# Reading a nanobody interface on the SurA PpiC domain

The starting design was a 122-residue nanobody that sat against its target with all three binding loops, CDR1 to CDR3, and a little of its framework. That target was the PpiC domain of the chaperone SurA from Alcanivorax borkumensis. Every structure and outcome we will discuss was computed, and none was measured.

Target sequence: VTQYHVRHVLIKADALTSAEQAQQRAIRLHDEVAAGKRQFKETAAEFSDDPGSARNGGELGWVNKGEMVPEFEQVMLNTPVGELSPVFESQFGWHFLRVDD

Starting nanobody: EVQLVESGGGLVQPGGSLRLSCAASGFTVSSYSMGWFRQAPGQEREFVAWITSRGGTTYYSDSAKGRFTISRDNAKNTVYLQMNSLKPEDTGVYFCAKLDDGYSLSESNLSWGQGTQVTVSS

Folding the sequences together gives this model.
Amino acid sequence: VTQYHVRHVLIKADALTSAEQAQQRAIRLHDEVAAGKRQFKETAAEFSDDPGSARNGGELGWVNKGEMVPEFEQVMLNTPVGELSPVFESQFGWHFLRVDD
Amino acid sequence: EVQLVESGGGLVQPGGSLRLSCAASGFTVSSYSMGWFRQAPGQEREFVAWITSRGGTTYYSDSAKGRFTISRDNAKNTVYLQMNSLKPEDTGVYFCAKLDDGYSLSESNLSWGQGTQVTVSS
């Protein structure tokens, strides 16, 4: 059984943040991590709106194929280990991820 | 209360077509990602097709690509699965699902309909 060790950052829209503003924030954070201006784990801890993973650097643990929504899974499967994914959308907001193993 | 009611299943010959409907109540179909899954006897439920909330981006399993189309009609609050070029291996109970919360396909994140039987037999 193939599993993926995955971290992600989630930026949600809410009463104060429109969907477009959430997207732009996710893009800005993504680009800063990609440029080495921020570390992935610190970015998740400070800015991720996913309470289940944010404190642990975005850690989702070991993820089985078929476990995530298709839009997440497609990005996960197409992102080489150790690389930063592009920003992508789910029902709950904007993500980027890294497959650690 | 969220309800999903599938219809349109039936017996069809190989090569035939069916359109499944998932009539939703208690929520607006355009606000949620939704999908179709199927289950043959003795097998686990498997992913077939998915349509995302706002953008309406569609995803398909390898077995469904090129033959099945998921769509929605916001005026009727209904999601469809058009199935063409049906094969005996497509036989099973087809379930409509709504993503309630989260980004995983776990049971706690999905609401399910009762299912509609599709049988493809020569």

Numbering runs sequentially along each chain, rather than by an antibody scheme. The binder's Phe47, Trp50 and Tyr59 gathered around the target helix beginning at Pro70. Its Tyr32, Ser33 and Leu99 met the target's Gln91, and its Arg54 formed a salt bridge with Glu89. From CDR3, Tyr103 reached among the target's His8, Met68, Phe72 and His95, while Leu105 lay along target residues 67 to 70.

Each design was made from, and compared with, the best one so far, which we will call the baseline.

## 1. Thr52 to His and Ser104 to Thr

Consider Thr52 to His in CDR2, with Ser104 to Thr in CDR3. Relative to the baseline, predicted affinity was raised. Thr52 had only grazed the target's Glu71, whereas histidine rested against Glu71, Glu89 and Ser90 and hydrogen-bonded to the Glu89 backbone. Thr104 settled against the target's Met68, which serine had scarcely reached. The larger, polar ring plausibly filled a gap, though we cannot divide the credit. Both changes were carried forward.

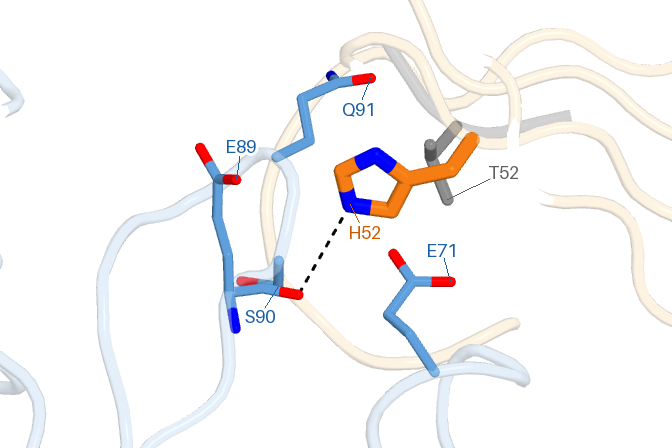
Thr52 to His, with the old side chain gray, the new one orange, and the target's Glu71, Glu89, Ser90 and Gln91 blue. These views use one predicted model apiece and draw its polar contacts as dashes; the discussion ignores those that don't recur across predictions.

## 2. Ser33 to Asp and Tyr103 to Arg

What was modeled here was Ser33 to Asp in CDR1 with Tyr103 to Arg in CDR3, and the pair appeared to impair binding severely. No reliable pose emerged. Ser33 had bonded through its backbone to the target's Gln91, and Tyr103 had occupied a largely hydrophobic pocket. Burying a charge at either position may have been costly. The baseline stayed.

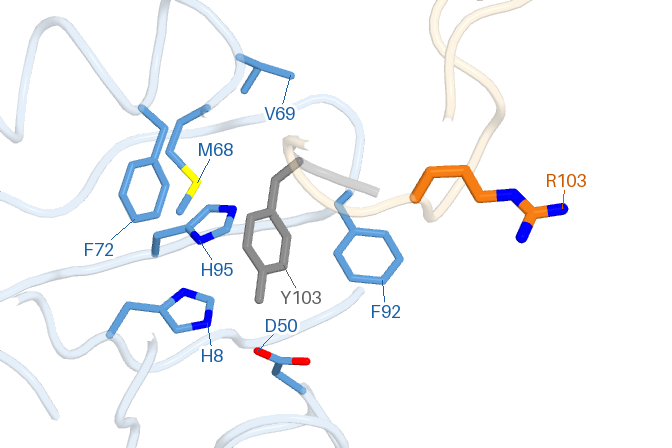
Tyr103 to Arg, laid onto the earlier pose, among target residues including His8, Asp50, Met68 and Phe72.

## 3. Leu99 to Pro

The thing to know about Leu99 to Pro, in CDR3, is that it greatly weakened the predicted interaction. Leucine had touched the target's Val69 and Gln91 and made a backbone hydrogen bond to the latter. Proline lacks an amide hydrogen and restricts the backbone, so it may have distorted the loop. The design could not be placed with confidence and was dropped.

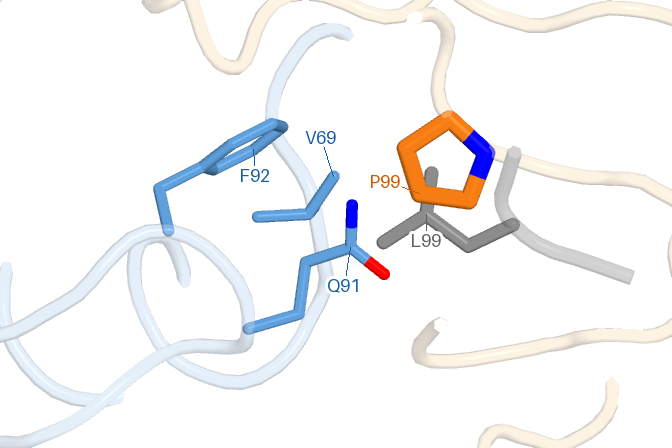
Leu99 to Pro beside the target's Val69, Gln91 and Phe92.

## 4. Ser106 to Arg

Our model estimated that Ser106 to Arg, in CDR3, boosted binding. Serine had made no lasting contact. Arginine formed a salt bridge with the target's Glu67, hydrogen-bonded to the Leu60 backbone and lay against Met68, suggesting that both length and charge were useful.

The pose also shifted. The binder's Tyr103 lost its hydrogen bonds to His8 and Asp50, Leu105 now sat against the target's Phe72 and Phe92, and Ser33 gained a hydrogen bond to the target's Glu71. This became the baseline.

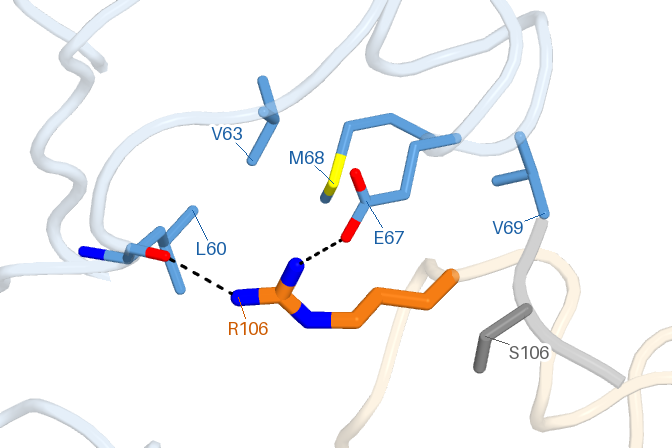
Ser106 to Arg, with the old binder laid onto the new pose, near the target's Leu60, Glu67 and Met68.

## 5. Leu105 to Tyr

The Leu105 to Tyr variant was predicted to engage the target far less strongly than the baseline did. This CDR3 leucine had nestled among the target's Val69, Phe72, Ser90 and Phe92, with a backbone hydrogen bond to Val69. Tyrosine was probably too bulky or too polar for that space, although there was no trustworthy pose to inspect. Leucine stayed.

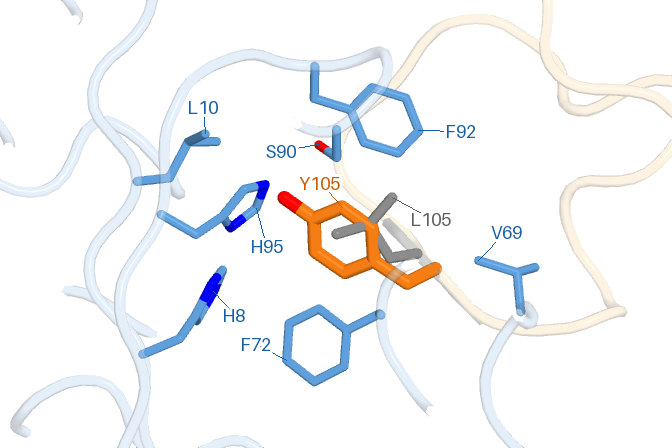
Leu105 to Tyr among target residues including Val69, Phe72, Phe92 and His95.

## 6. Tyr32 to Ser and Gly102 to Leu

Now consider Tyr32 to Ser in CDR1, with Gly102 to Leu in CDR3. Computed affinity fell sharply, and no convincing pose remained. Tyr32 had leaned on the target's Gln91, while Gly102 had just brushed Lys12 and Phe92. Losing the ring, crowding the loop, or both could have been responsible. Neither change was kept.

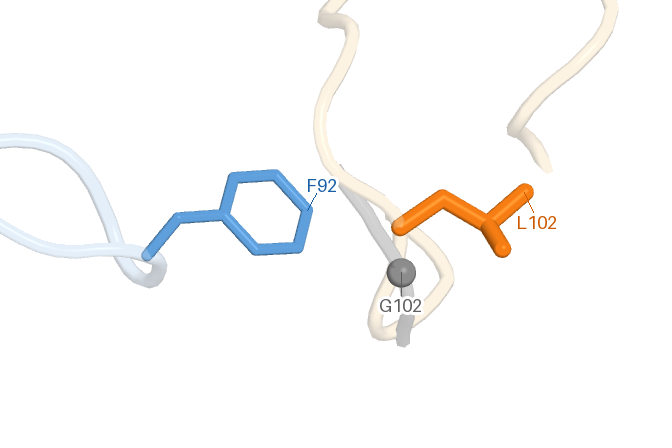
Gly102 to Leu next to the target's Phe92.

## 7. Tyr32 to Ile and Tyr59 to Glu

Here the model was given Tyr32 to Ile with Tyr59 to Glu, in CDR2, and binding appeared badly impaired. Tyr59 had covered Pro70, Glu71 and Gln74 on the target helix, so glutamate would replace a broad ring with a negative charge near Glu71. Repulsion is a reasonable guess, but the pose was uncertain and the ring at binder position 32 was gone too. The baseline stood.

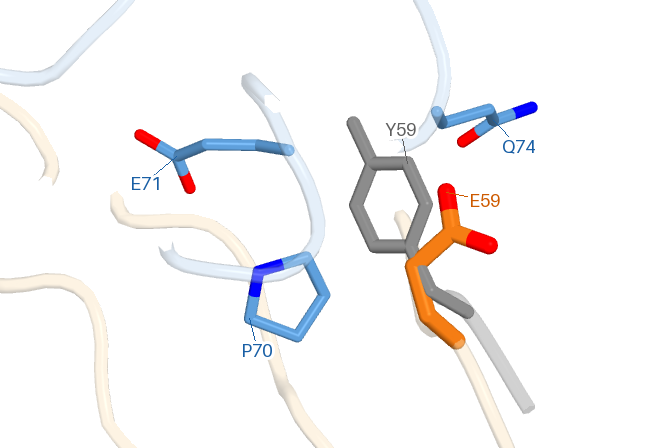
Tyr59 to Glu beside the target's Pro70, Glu71 and Gln74.

## 8. Gly102 to Leu

The point about Gly102 to Leu on its own is that it drastically weakened the modeled interaction. Again no dependable pose was found, so this change was enough to account for design 6. Glycine had hardly touched the target, but it may have allowed a turn or a close approach that leucine could not. It was retained.

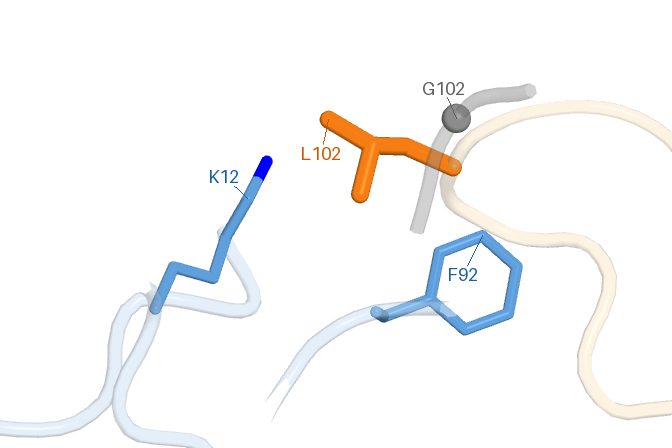
Gly102 to Leu near the target's Lys12 and Phe92.

## 9. Tyr32 to Met and Tyr103 to Asn

Our model estimated that Tyr32 to Met with Tyr103 to Asn diminished binding. Methionine kept little of the contact with the target's Gln91. Tyr103 had by now been lying against the target's Lys12, Asp49 and Pro51, and asparagine held on to Pro51 while hydrogen-bonding to Lys12. Reduced packing at either site could explain the loss, and the pair was set aside.

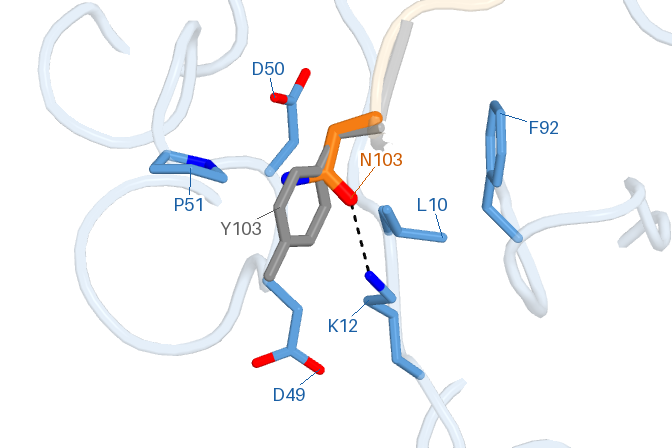
Tyr103 to Asn near target residues including Lys12, Asp49 and Pro51.

## 10. Tyr32 to Thr

In the prediction, the Tyr32 to Thr variant engaged the target less strongly than the baseline did. The short threonine scarcely reached the target's Gln91, and the binder's Leu99 lost contact with Val69. Gains elsewhere, including a hydrogen bond from the binder's Ser53 to the Gln91 backbone, did not compensate. This single change suggested that the ring's broad surface mattered, and tyrosine stayed.

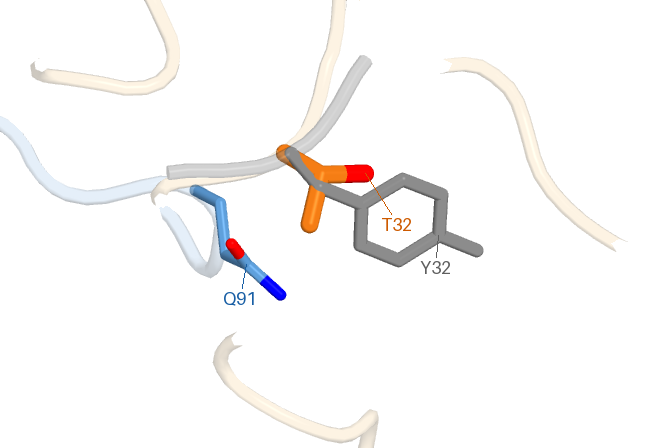
Tyr32 to Thr beside the target's Gln91.

## 11. Thr104 to Ser and Glu107 to Ile

Take Thr104 to Ser with Glu107 to Ile, both in CDR3. Predicted affinity rose above the baseline's. Either residue at 104 only skimmed the target's Phe92. Isoleucine at 107 preserved the backbone hydrogen bond with the target's Glu67 and added packing against it, while removing a negative charge near that acidic residue. That seems the likelier explanation, though it was not tested alone. Both changes entered the baseline.

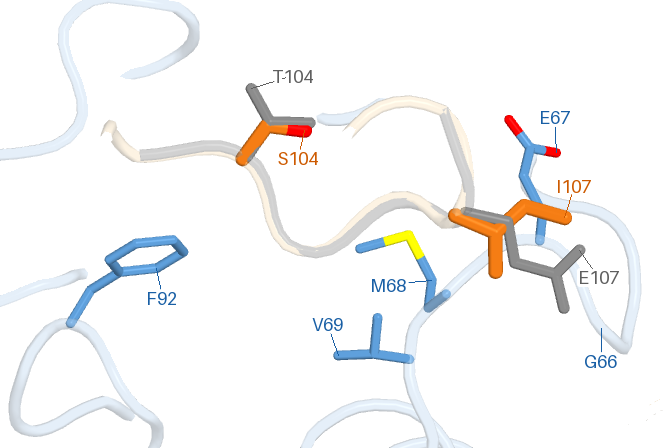
Glu107 to Ile and Thr104 to Ser, with the target's Gly66 through Val69 and Phe92.

## 12. Ser104 to Ile and Ile107 to Asn

What was modeled next was Ser104 to Ile with Ile107 to Asn, and it appeared to impair binding. Position 104 still had little contact. Asn107 kept the backbone bond to the target's Glu67 and added a hydrogen bond to the Gly66 backbone, but gave up the packing on Glu67. The binder's Trp50 and Tyr59 also lost some packing. A hydrogen bond that competes with water may have been a poor trade. The baseline was unchanged.

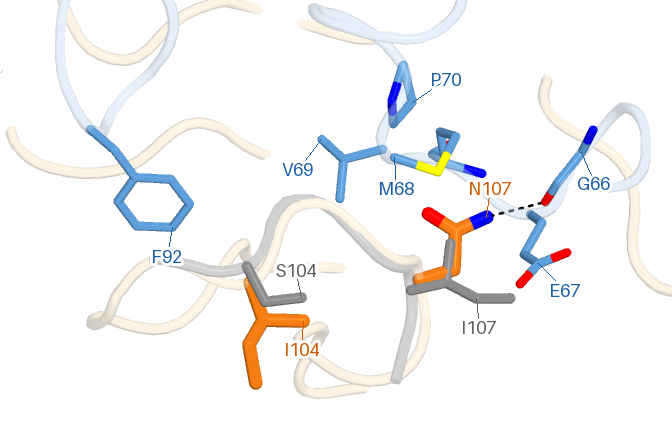
Ile107 to Asn and Ser104 to Ile, with the target's Gly66 through Pro70 and Phe92.

## 13. Ser33 to Lys

What you should know about Ser33 to Lys is that it greatly weakened the computed interaction. The small serine had linked two parts of the target, hydrogen-bonding to Glu71 and, through its backbone, to Gln91. Lysine might seem a natural partner for Glu71, but there was probably no room for it. It yielded no credible pose, and serine stayed.

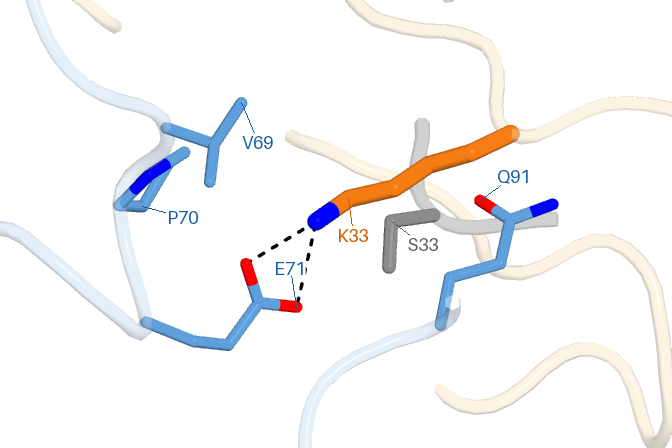
Ser33 to Lys among the target's Val69, Pro70, Glu71 and Gln91.

## 14. Tyr103 to Glu

By our model's estimate, Tyr103 to Glu left binding about the same. Tyrosine had rested on the target loop from Asp50 to Gly52. Glutamate instead touched Leu10, Lys12 and Pro51 and formed a salt bridge with Lys12, while the binder's Gly102 lost its backbone bond to that lysine. Gains and losses seemingly balanced, and the baseline kept tyrosine.

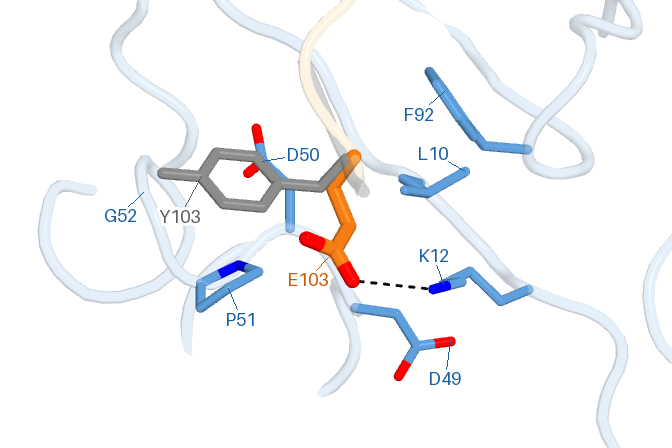
Tyr103 to Glu near target residues including Leu10, Lys12, Asp50 and Pro51.

## 15. Arg54 to Gly and Asp101 to Gln

The variant with Arg54 to Gly in CDR2 and Asp101 to Gln in CDR3 was predicted to engage the target much less strongly than the baseline did. Arginine had supplied a salt bridge to the target's Glu89 and hydrogen bonds to the Ser90 and Gln91 backbone. Glycine supplied none, and the binder's His52 also lost its bond to Glu89. Position 101 remained at the fringe, so the contacts pointed to the arginine without isolating it. Neither change was kept.

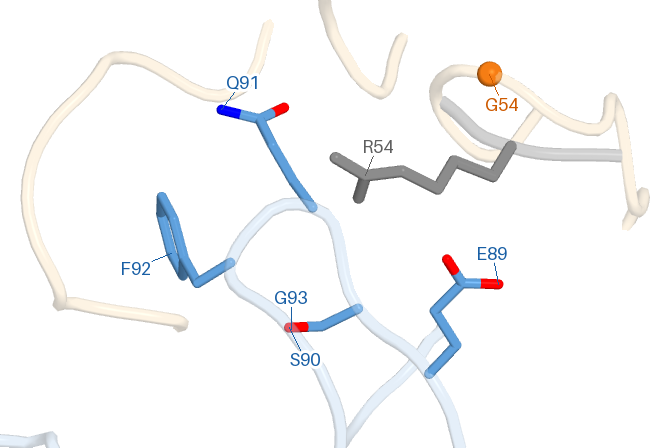
Arg54 to Gly beside the target's Glu89 through Gly93.

## 16. Tyr32 to Asp and Arg106 to Thr

Consider Tyr32 to Asp with Arg106 to Thr. Relative to the baseline, predicted affinity was greatly lowered. Aspartate still lay against the target's Gln91 and even hydrogen-bonded to it. Threonine kept contact with the target's Met68 but lost the Glu67 salt bridge and the bond to Leu60. Those losses probably mattered, given design 4, though removing Tyr32 may have contributed. The baseline stayed.

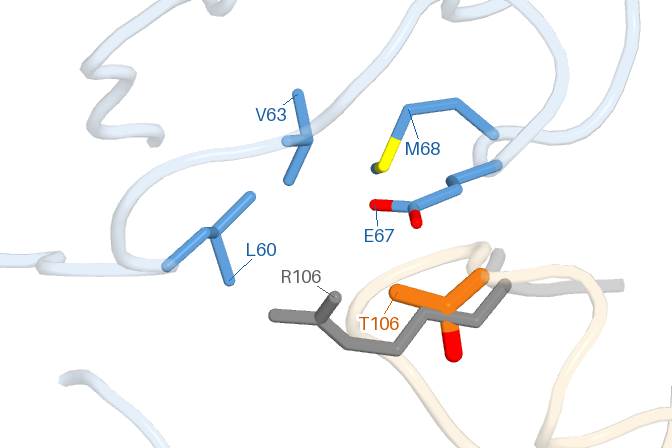
Arg106 to Thr near the target's Leu60, Val63, Glu67 and Met68.

## What this target wants from a binder

The best overall was design 11, which differed from the start by Thr52 to His, Ser106 to Arg and Glu107 to Ile, position 104 having returned to serine. Its predicted binding was far better than the start's, with moderate confidence in the modeled interface.

Final nanobody: EVQLVESGGGLVQPGGSLRLSCAASGFTVSSYSMGWFRQAPGQEREFVAWIHSRGGTTYYSDSAKGRFTISRDNAKNTVYLQMNSLKPEDTGVYFCAKLDDGYSLRISNLSWGQGTQVTVSS

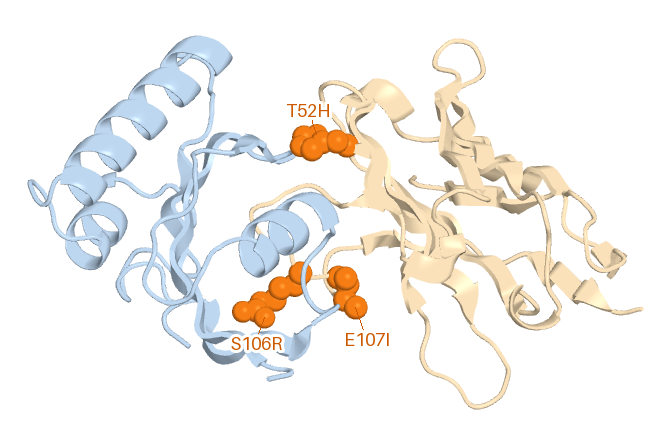
The whole final complex, with the target pale blue, the binder pale orange, and side chains that differ from the start as orange spheres.

The predictions favored a binder that met the target's Glu67 and Glu89 with long, positive side chains, here Arg106 and Arg54, and placed Leu105 against the hydrophobic patch of Val69, Phe72 and Phe92. Around the target's Gln91, they favored an aromatic ring at binder position 32, a small polar residue at 33 and leucine at 99. His52, Tyr59 and Ile107 supplied packing in the preferred design, although each was tested only alongside another change. Phe47 and Trp50 covered the target's Pro70 but were never varied. Binder position 103 accepted either tyrosine or glutamate in the later pose.

The changes to avoid, by these predictions, were lysine at 33, threonine at 32, proline at 99, tyrosine at 105 and leucine in place of Gly102, along with the pairs that removed either arginine. They favored extra reach where a partner lay just beyond a short side chain, and no extra bulk where the fit already seemed close.